# A minibinder against a glycine-centred patch on a bacterial protein

A glycine lies exposed on one helix of the target, a bacterial mycothiol-dependent maleylpyruvate isomerase metal-binding domain-containing protein. Lacking a side chain, it forms a low patch with the nearby alanines, bordered by arginines, a tryptophan and two acids. An 80-residue minibinder was modelled against this surface, touching it mostly through its third helix.

Target sequence: MAEAQQIESLIAALDQSVKAGVAYFRGPGSHTTVTVGRWEARHVLCHLVWWHQVTAEGIESVNKGGAPYRIYASVDEMNARAAGRQAGLSIEQLAQRVEQHQASLAQAARACADPNATVLVMGDGSGRSVVQRLEAMTAHWNEHVKELQTLSAA

Starting binder sequence: QVDISRQIELSAKENPSEADKREIERLMKPLEEYLKKAKAELEAKERAGDFGPKVRADREEYDFKVFLYFYFEELLEELQ

Modelled complex:
Amino acid sequence: MAEAQQIESLIAALDQSVKAGVAYFRGPGSHTTVTVGRWEARHVLCHLVWWHQVTAEGIESVNKGGAPYRIYASVDEMNARAAGRQAGLSIEQLAQRVEQHQASLAQAARACADPNATVLVMGDGSGRSVVQRLEAMTAHWNEHVKELQTLSAA
Amino acid sequence: QVDISRQIELSAKENPSEADKREIERLMKPLEEYLKKAKAELEAKERAGDFGPKVRADREEYDFKVFLYFYFEELLEELQ
């Protein structure tokens, strides 16, 4: 009971952050020339799309009795891979993909038997649970969108 | 600087040819060689706690070339 309500609350928070972030990328984010390091706004969205995808896949796999999704390199290297593979996609294509991945992620998270089971293994071998992934992704959306908006205002 | 990824994408997608595919493969070779050699050395320095300016610069260059490599890999898959 309390765990199911916790999961729904975390999904709702992530849904809100994805919705707000996608609106940013479809609006001001589609025209901005601001960069975070070398990353354009659309590359930041590439990172978010990929992390949604692998989180959803990890949860889906564990729900079926399979292994967690395993990351074999640092976060920065995986982000670079994600940006490279998706560099040819428009903002609208990326927005649609992350909305689809968020829907899959939410469905998988609702179906999970143990929200504290590991669904993602990071490059250093550390595990992440469904709860941890929902919280981390919400924070990442909020941080990245806020950073891009702040740099645009400056 | 120039968005190399956008420039290559546009040229590769317009009337793609076997020559375009070969050019992308030629661009990938030095990236692959660099990534193969650099990965273990860079990670070893970082495991040893070395995060000085040179290692940070090397990490940035390595990650950018990871970006380019996977961009070219995706372009080749689109041209099949």
């Amino acid at each position: 009971m309390a765990e199911a309500q916790q999961i729904e609350s975390l999904i709702a928070a992530l849904d809100q952050s994805v919705k707000a972030g996608v609106a940013y990328f479809r609006g001001p984010g589609s025209h901005t020339t601001v960069t975070v390091g070398r990353w354009e706004a659309r590359h930041v969205l590439c990172h978010l799309v990929w992390w949604h995808q692998v989180t959803a896949e990890g949860i889906e796999s564990v729900n079926k009795g399979g292994a967690p999704y395993r990351i074999y390199a640092s976060v920065d290297e995986m982000n670079a891979r994600a940006a490279g593979r998706q560099a040819g996609l428009s903002i609208e294509q990326l927005a649609q993909r992350v909305e689809q991945h968020q829907a899959s992620l939410a469905q998988a998270a609702r179906a999970c038997a143990d929200p504290n089971a590991t669904v993602l293994v990071m490059g250093d071998g550390s595990g992440r649970s469904v709860v941890q992934r929902l919280e981390a992704m919400t924070a990442h959306w909020n941080e990245h969108v806020k950073e891009l908006q702040t740099l645009s205002a400056a | 600087q120039v968005d190399i990824s956008r420039q290559i994408e546009l040229s590769a997608k317009e009337n793609p040819s076997e020559a375009d595919k070969r050019e992308i493969e030629r661009l990938m070779k030095p990236l692959e060689e660099y990534l193969k050699k650099a990965k273990a050395e860079l990670e070893a320095k970082e495991r040893a706690g070395d995060f000085g300016p040179k290692v940070r610069a090397d990490r940035e260059e390595y990650d950018f070339k990871v970006f380019l490599y996977f961009y070219f890999e995706e372009l080749l898959e689109e041209l099949q």

All structures and binding outcomes here were computed, and none was measured. A script chose the swaps, and each mutant was built on and compared with the baseline, meaning the best design up to that point.

## The aromatic face and its flanks

The first mutant combined F67E and Y71F on helix 3. Phe67 had rested against the target's Trp39, His43, Ala83, Gly84 and Ala87, and Tyr71 shared the last two. In the prediction, the pair appeared to compromise binding severely. No reliable bound arrangement emerged, so there were no new contacts to read, although burying a carboxylate in place of a phenyl ring would plausibly be costly.

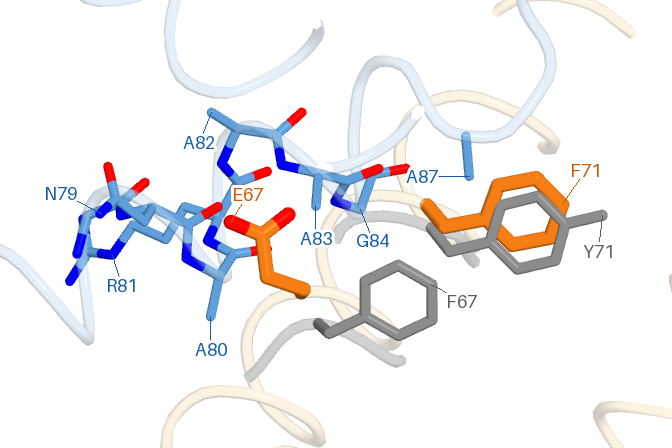
F67E and Y71F laid onto the baseline pose near target Ala83, Gly84 and Ala87, with old side chains gray, new ones orange and target residues blue. Each close-up shows one of several predicted models, with close polar atoms joined by dashes; the text counts only contacts that most of the models share.

Next came D3E, K39F and E74Q. Asp3, in a loop, had no lasting partner, Lys39 on helix 2 formed a salt bridge with target Glu77, and Glu74 on helix 3 lay against target Arg85. The predicted call was reduced binding. Gln74 still met Arg85, but Phe39 only grazed the target's Glu77. Losing that charge pair may have outweighed a new one between the binder's own Glu77 and Arg85.

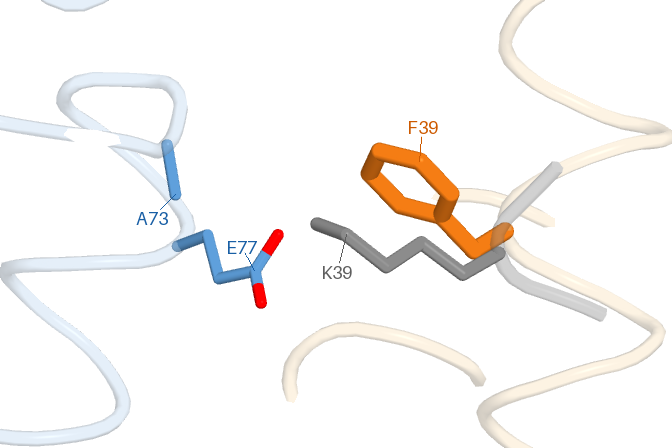
K39F beside target Ala73 and Glu77.

E61L and F70W changed a helix 3 glutamate with no regular target contact and a phenylalanine spanning target Arg81, Gly84 and Arg85. Against the baseline, modelled binding was far weaker. The binder could not be placed with confidence. Perhaps the indole was too large for the space between the arginines, but the two swaps were not separated.

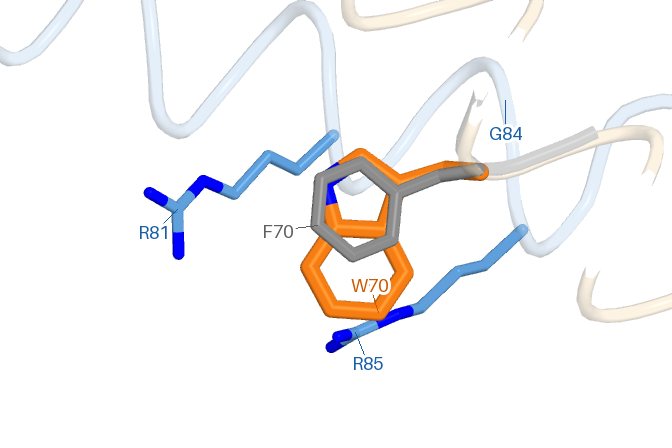
F70W superimposed on the baseline pose, with target Arg81, Gly84 and Arg85.

E60Q, E61Q and D63K removed three acids from helix 3. Glu60 had brushed target Arg38, Glu61 had no steady partner, and Asp63 sat against the like-charged target Asp76. This mutant was predicted to be far less able to bind, and it gave no dependable pose. Lysine near Asp76 looks sensible alone, but so large a shift in charge may have suited the target's arginines poorly.

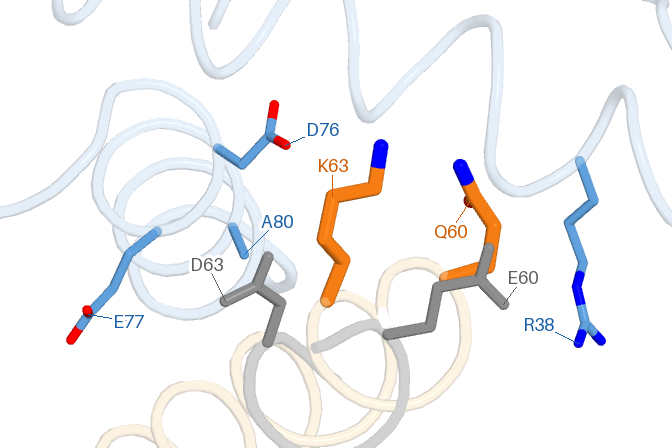
D63K and E60Q with target Arg38, Asp76, Glu77 and Ala80.

Y71K alone replaced the ring lying over target Gly84 and Ala87. The computed call was essentially no change, and the starting design remained the baseline. Lys71 covered the same two residues, presumably with its methylene groups, while binder Phe67 lost touch with Ala87. Position 71 did not seem to need a ring.

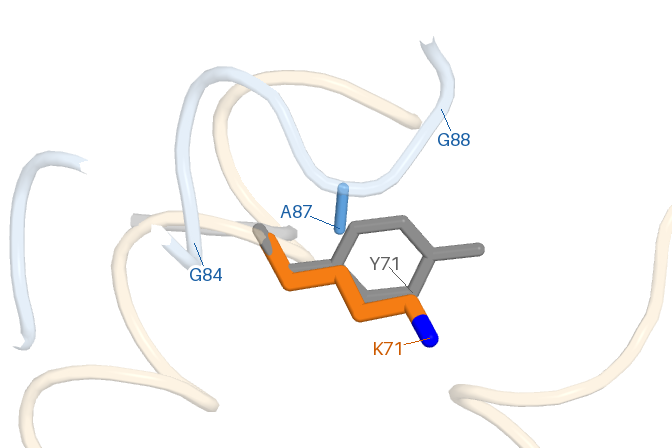
Y71K near target Gly84, Ala87 and Gly88.

## Opposite the target's acidic pair

D63L changed only the aspartate pressed against target Asp76. With it, the binder was expected to bind much more tightly, and this mutant became the baseline. Leu63 contacted target Asp76, Glu77 and Ala80. Binder Arg59 gained a salt bridge to Asp76 and a hydrogen bond to target Ser74, binder Glu61 paired with target Arg38, and binder Glu43 no longer crowded target Glu77. Leucine probably removed a repulsion while adding nonpolar packing, allowing the surrounding charges to pair up.

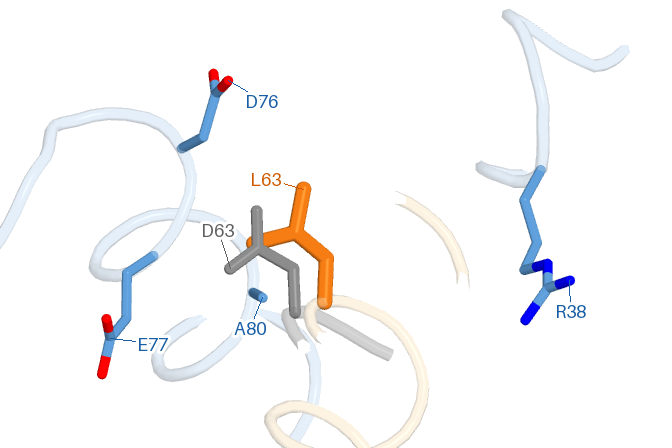
D63L among target Arg38, Asp76, Glu77 and Ala80.

## The flanking arginines

F64Y, E74A and L75R followed, all on helix 3. Phe64 had leaned on target Arg38 and Glu74 on target Arg85, while Leu75 had no consistent contact. Together they appeared to boost predicted binding, and all three were carried forward. Tyr64 and Ala74 kept the same partners, and Arg75 found none. Binder Lys39 was no longer near the like-charged target Arg81, but Val66 lost its contact with that arginine and Arg59 lost its hydrogen bond. These contacts did not clearly explain the gain.

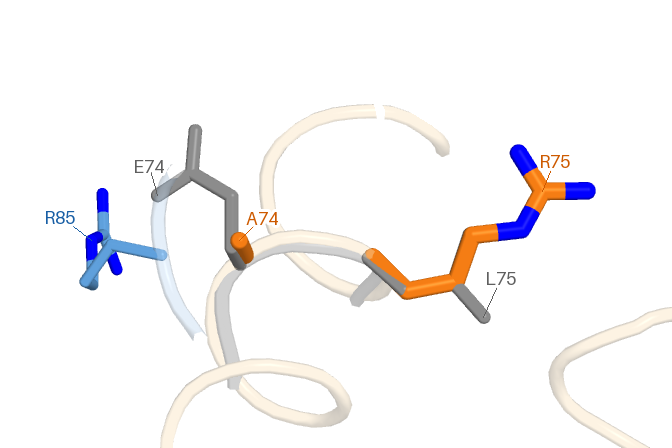
E74A and L75R with target Arg85.

A74R then replaced the alanine resting on target Arg85. Predicted binding was about equivalent to the baseline's, so alanine stayed. Arg74 still lay against Arg85 despite their shared charge, suggesting a tolerant position where a flexible side chain could accommodate the repulsion.

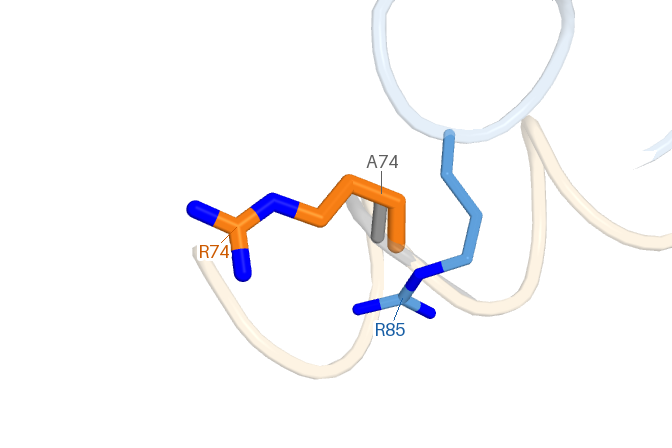
A74R next to target Arg85.

## Over the glycine patch

F67L, F70V and Y71F altered three rings at once. Phe67 had reached from target Trp39 and His43 to Ala87, Phe70 spanned target Arg81 to Arg85, and Tyr71 by now touched only Gly84. The model left this mutant less able to bind. Leu67 met target Ala80, Ala83 and Gly84 but missed Trp39 and His43. Val70 kept its partners, Phe71 added Ala87, and binder Glu73 lost a salt bridge to Arg85. The smaller side chains may have covered the patch less fully.

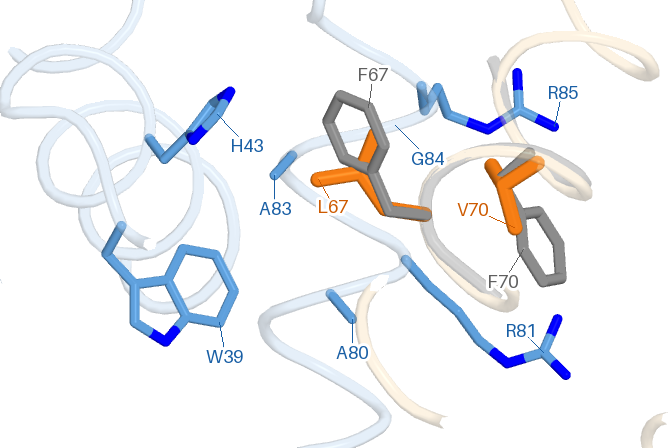
F67L and F70V facing target Trp39, His43, Arg81, Gly84 and Arg85.

V66A, F67M and F70R changed the same two phenylalanines, plus a valine touching target Glu77 and Ala80. The computed call was a large loss. The binder shifted, Ala66 lost steady contact, and Arg70 touched Gly84 while approaching target Arg81, although Met67 still reached Trp39 and His43. Charge repulsion and lost packing could both have contributed.

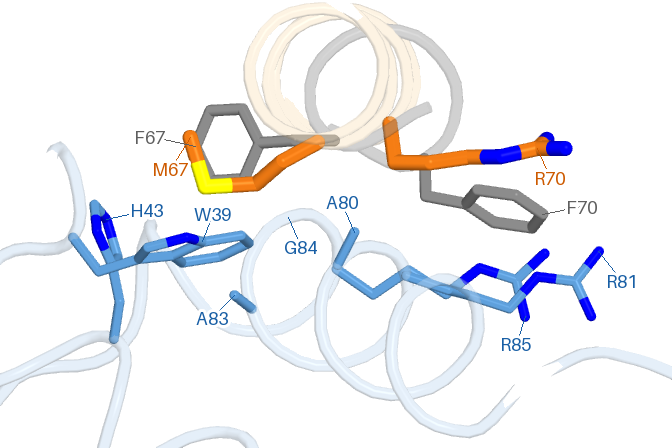
F67M and F70R with target Trp39, His43, Arg81, Gly84 and Arg85.

F67H and Y71K replaced the phenylalanine lying against target Trp39, His43 and the glycine patch, and the tyrosine over Gly84. The binder was expected to bind more tightly, and both swaps entered the baseline. His67 contacted target Trp39, Ala80 and Ala83, Lys71 covered Gly84 and Ala87, and binder Leu63 came away from Ala80. Y71K had been neutral alone, which hints at a role for histidine, though that was on a different baseline. A flat, more polar ring may suit a partly exposed site.

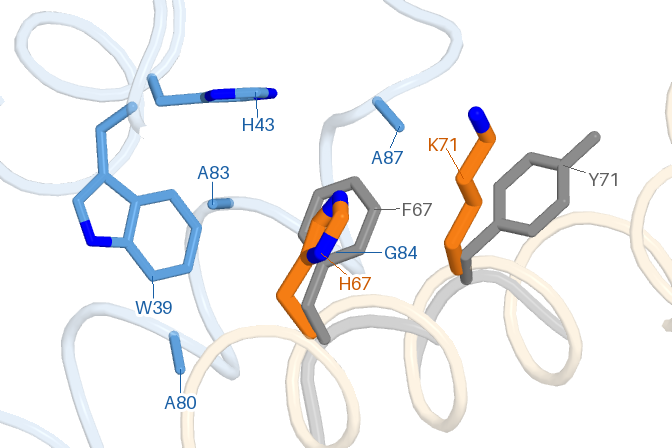
F67H and Y71K near target Trp39, His43, Ala80, Ala83, Gly84 and Ala87.

K39S and F70L removed the lysine paired with target Glu77 and the ring across target Arg81, Gly84 and Arg85. In the calculation, they appeared to compromise binding. Ser39 made no lasting contact. Leu70 kept the ring's partners, but the binder's Glu73 and Glu77 both lost their bridges to Arg85. Extra packing by Leu63 and His67 apparently did not make up for the missing charge pairs.

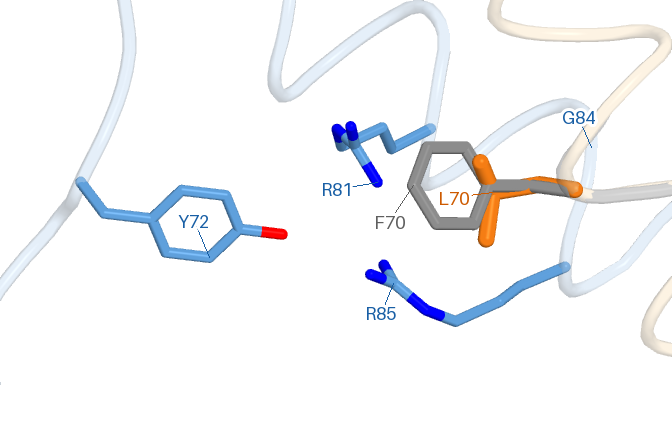
F70L beside target Tyr72, Arg81, Gly84 and Arg85.

F70L was also paired with A74L, changing that same ring and the alanine on target Arg85. The prediction was reduced binding. Leu70 again held its neighbours, Leu74 touched target Ala87 instead of Arg85, and binder Lys71 left Gly84. Since both F70L mutants fell behind, a branched side chain may fit over the glycine less well than a flat ring, though neither isolated the swap.

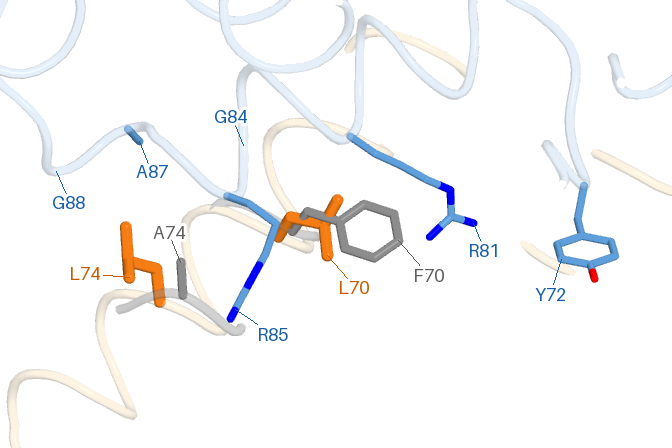
F70L and A74L with target Arg81, Gly84, Arg85 and Ala87.

## The polar rim and an outlying loop

Y62K replaced a helix 3 tyrosine that both lay against target Glu77 and hydrogen-bonded to it. Compared with the baseline, predicted binding was weaker. Lys62 made a salt bridge to that glutamate, but binder Lys39 lost its own. The mutant seemingly traded one bridge for another while giving up the ring's packing.

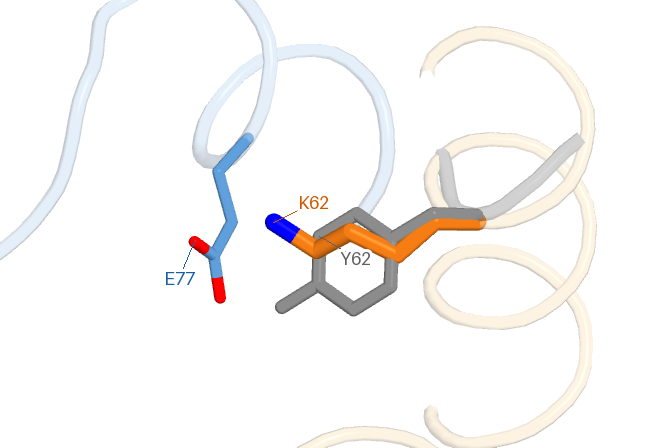
Y62K opposite target Glu77.

E73Y and A74W changed two partners of target Arg85, a bridging glutamate and the adjacent alanine. The mutant was modelled as less able to bind. Trp74 touched Arg85, but Tyr73 had no stable contact, and the binder's Phe70 and Glu77 both lost hold of that arginine. Added aromatic bulk was probably a poor substitute for this network.

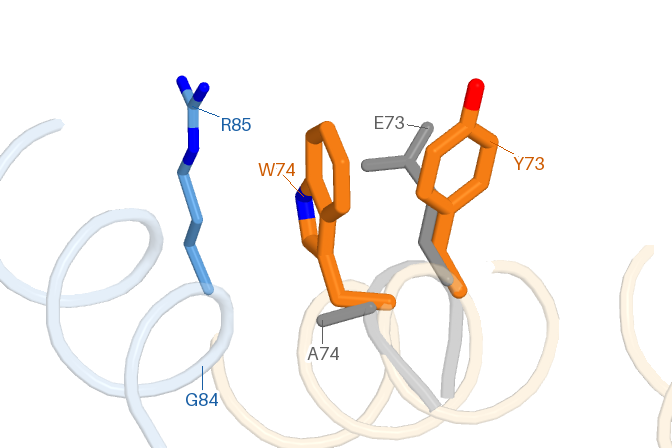
E73Y and A74W near target Gly84 and Arg85.

F51H altered a binder loop residue that had no persistent contact with the target. The predicted call was no real change, and the swap was not kept. His51 likewise stayed out of the interface, which probably explains the indifference.

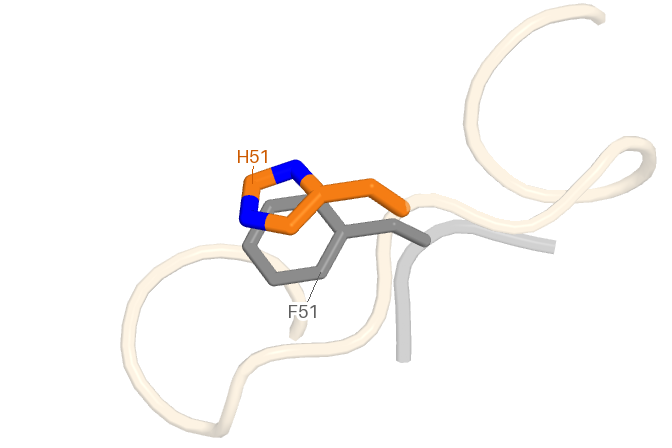
F51H, with no target residue close enough to draw.

## Across the centre to the edges

F70D put an acid in place of the ring spanning target Arg81, Gly84 and Arg85. With it, the binder was expected to bind less tightly. Asp70 formed a salt bridge with Arg81 and touched Gly84, but no longer reached Arg85. This single swap suggested that covering the glycine and the arginines' nonpolar stems was worth more than matching their charge.

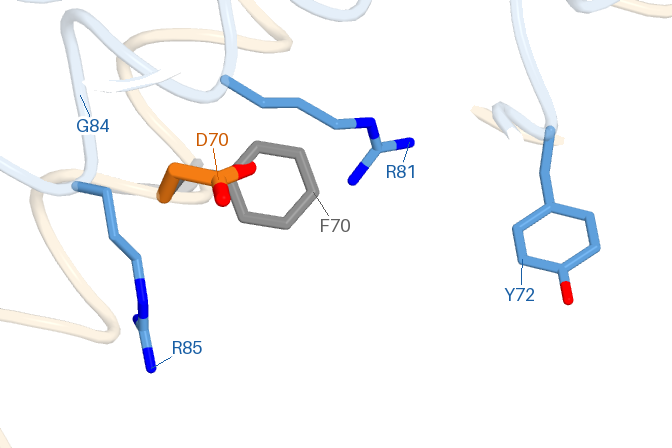
F70D among target Tyr72, Arg81, Gly84 and Arg85.

K39R, E61Y and K71I replaced the residues bridging to target Glu77 and Arg38, along with the lysine over target Gly84 and Ala87. The combination appeared to compromise predicted binding severely. Arg39 kept its bridge and Ile71 its contacts, but Tyr61 and Tyr64 both disengaged from Arg38, which paired with binder Glu60 instead. His67 also exchanged target Ala80 for His43. Disruption around Arg38 was a plausible cause, though no one swap could be blamed.

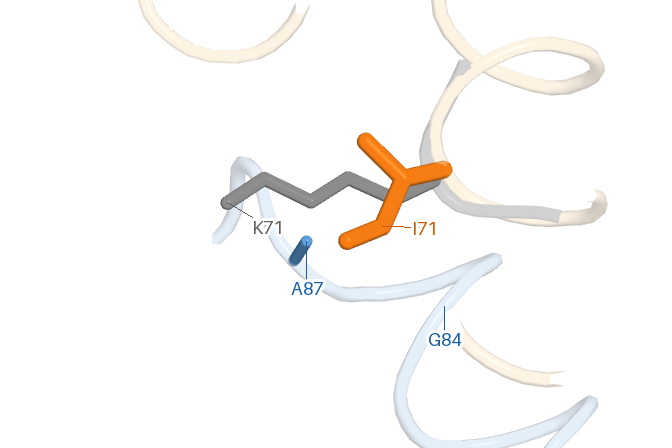
K71I over target Gly84 and Ala87.

## The interface as a whole

The best design overall was the baseline established by F67H and Y71K. It carried D63L, F64Y, F67H, Y71K, E74A and L75R, and was predicted to bind far better than the start, with a confidently modelled interface.

Final binder sequence: QVDISRQIELSAKENPSEADKREIERLMKPLEEYLKKAKAELEAKERAGDFGPKVRADREEYLYKVHLYFKFEARLEELQ

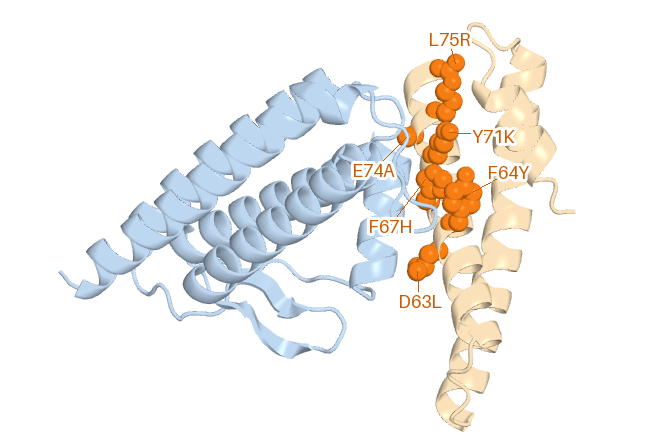
The whole final complex, with the target pale blue, the binder pale orange and side chains that differ from the start as orange spheres.

The predictions favored a binder helix with a largely uncharged centre: leucine at 63 against the target's acidic pair, valine retained at 66 beside target Ala80, a flat ring such as histidine at 67 against target Trp39, and phenylalanine at 70 over target Gly84. Around that centre, they favored keeping Lys39 and Tyr62 on the target's Glu77, Glu61 and an aromatic at 64 on its Arg38, and the binder's Glu73 and Glu77 on its Arg85. Position 71 accepted tyrosine or lysine, and 74 accepted alanine or arginine.

The single swaps argued against aspartate at 63 or 70 and lysine at 62. Less directly, the combined swaps argued against losing the ring at 67, resizing the side chain at 70, or trading the rim's salt bridges for aromatic bulk.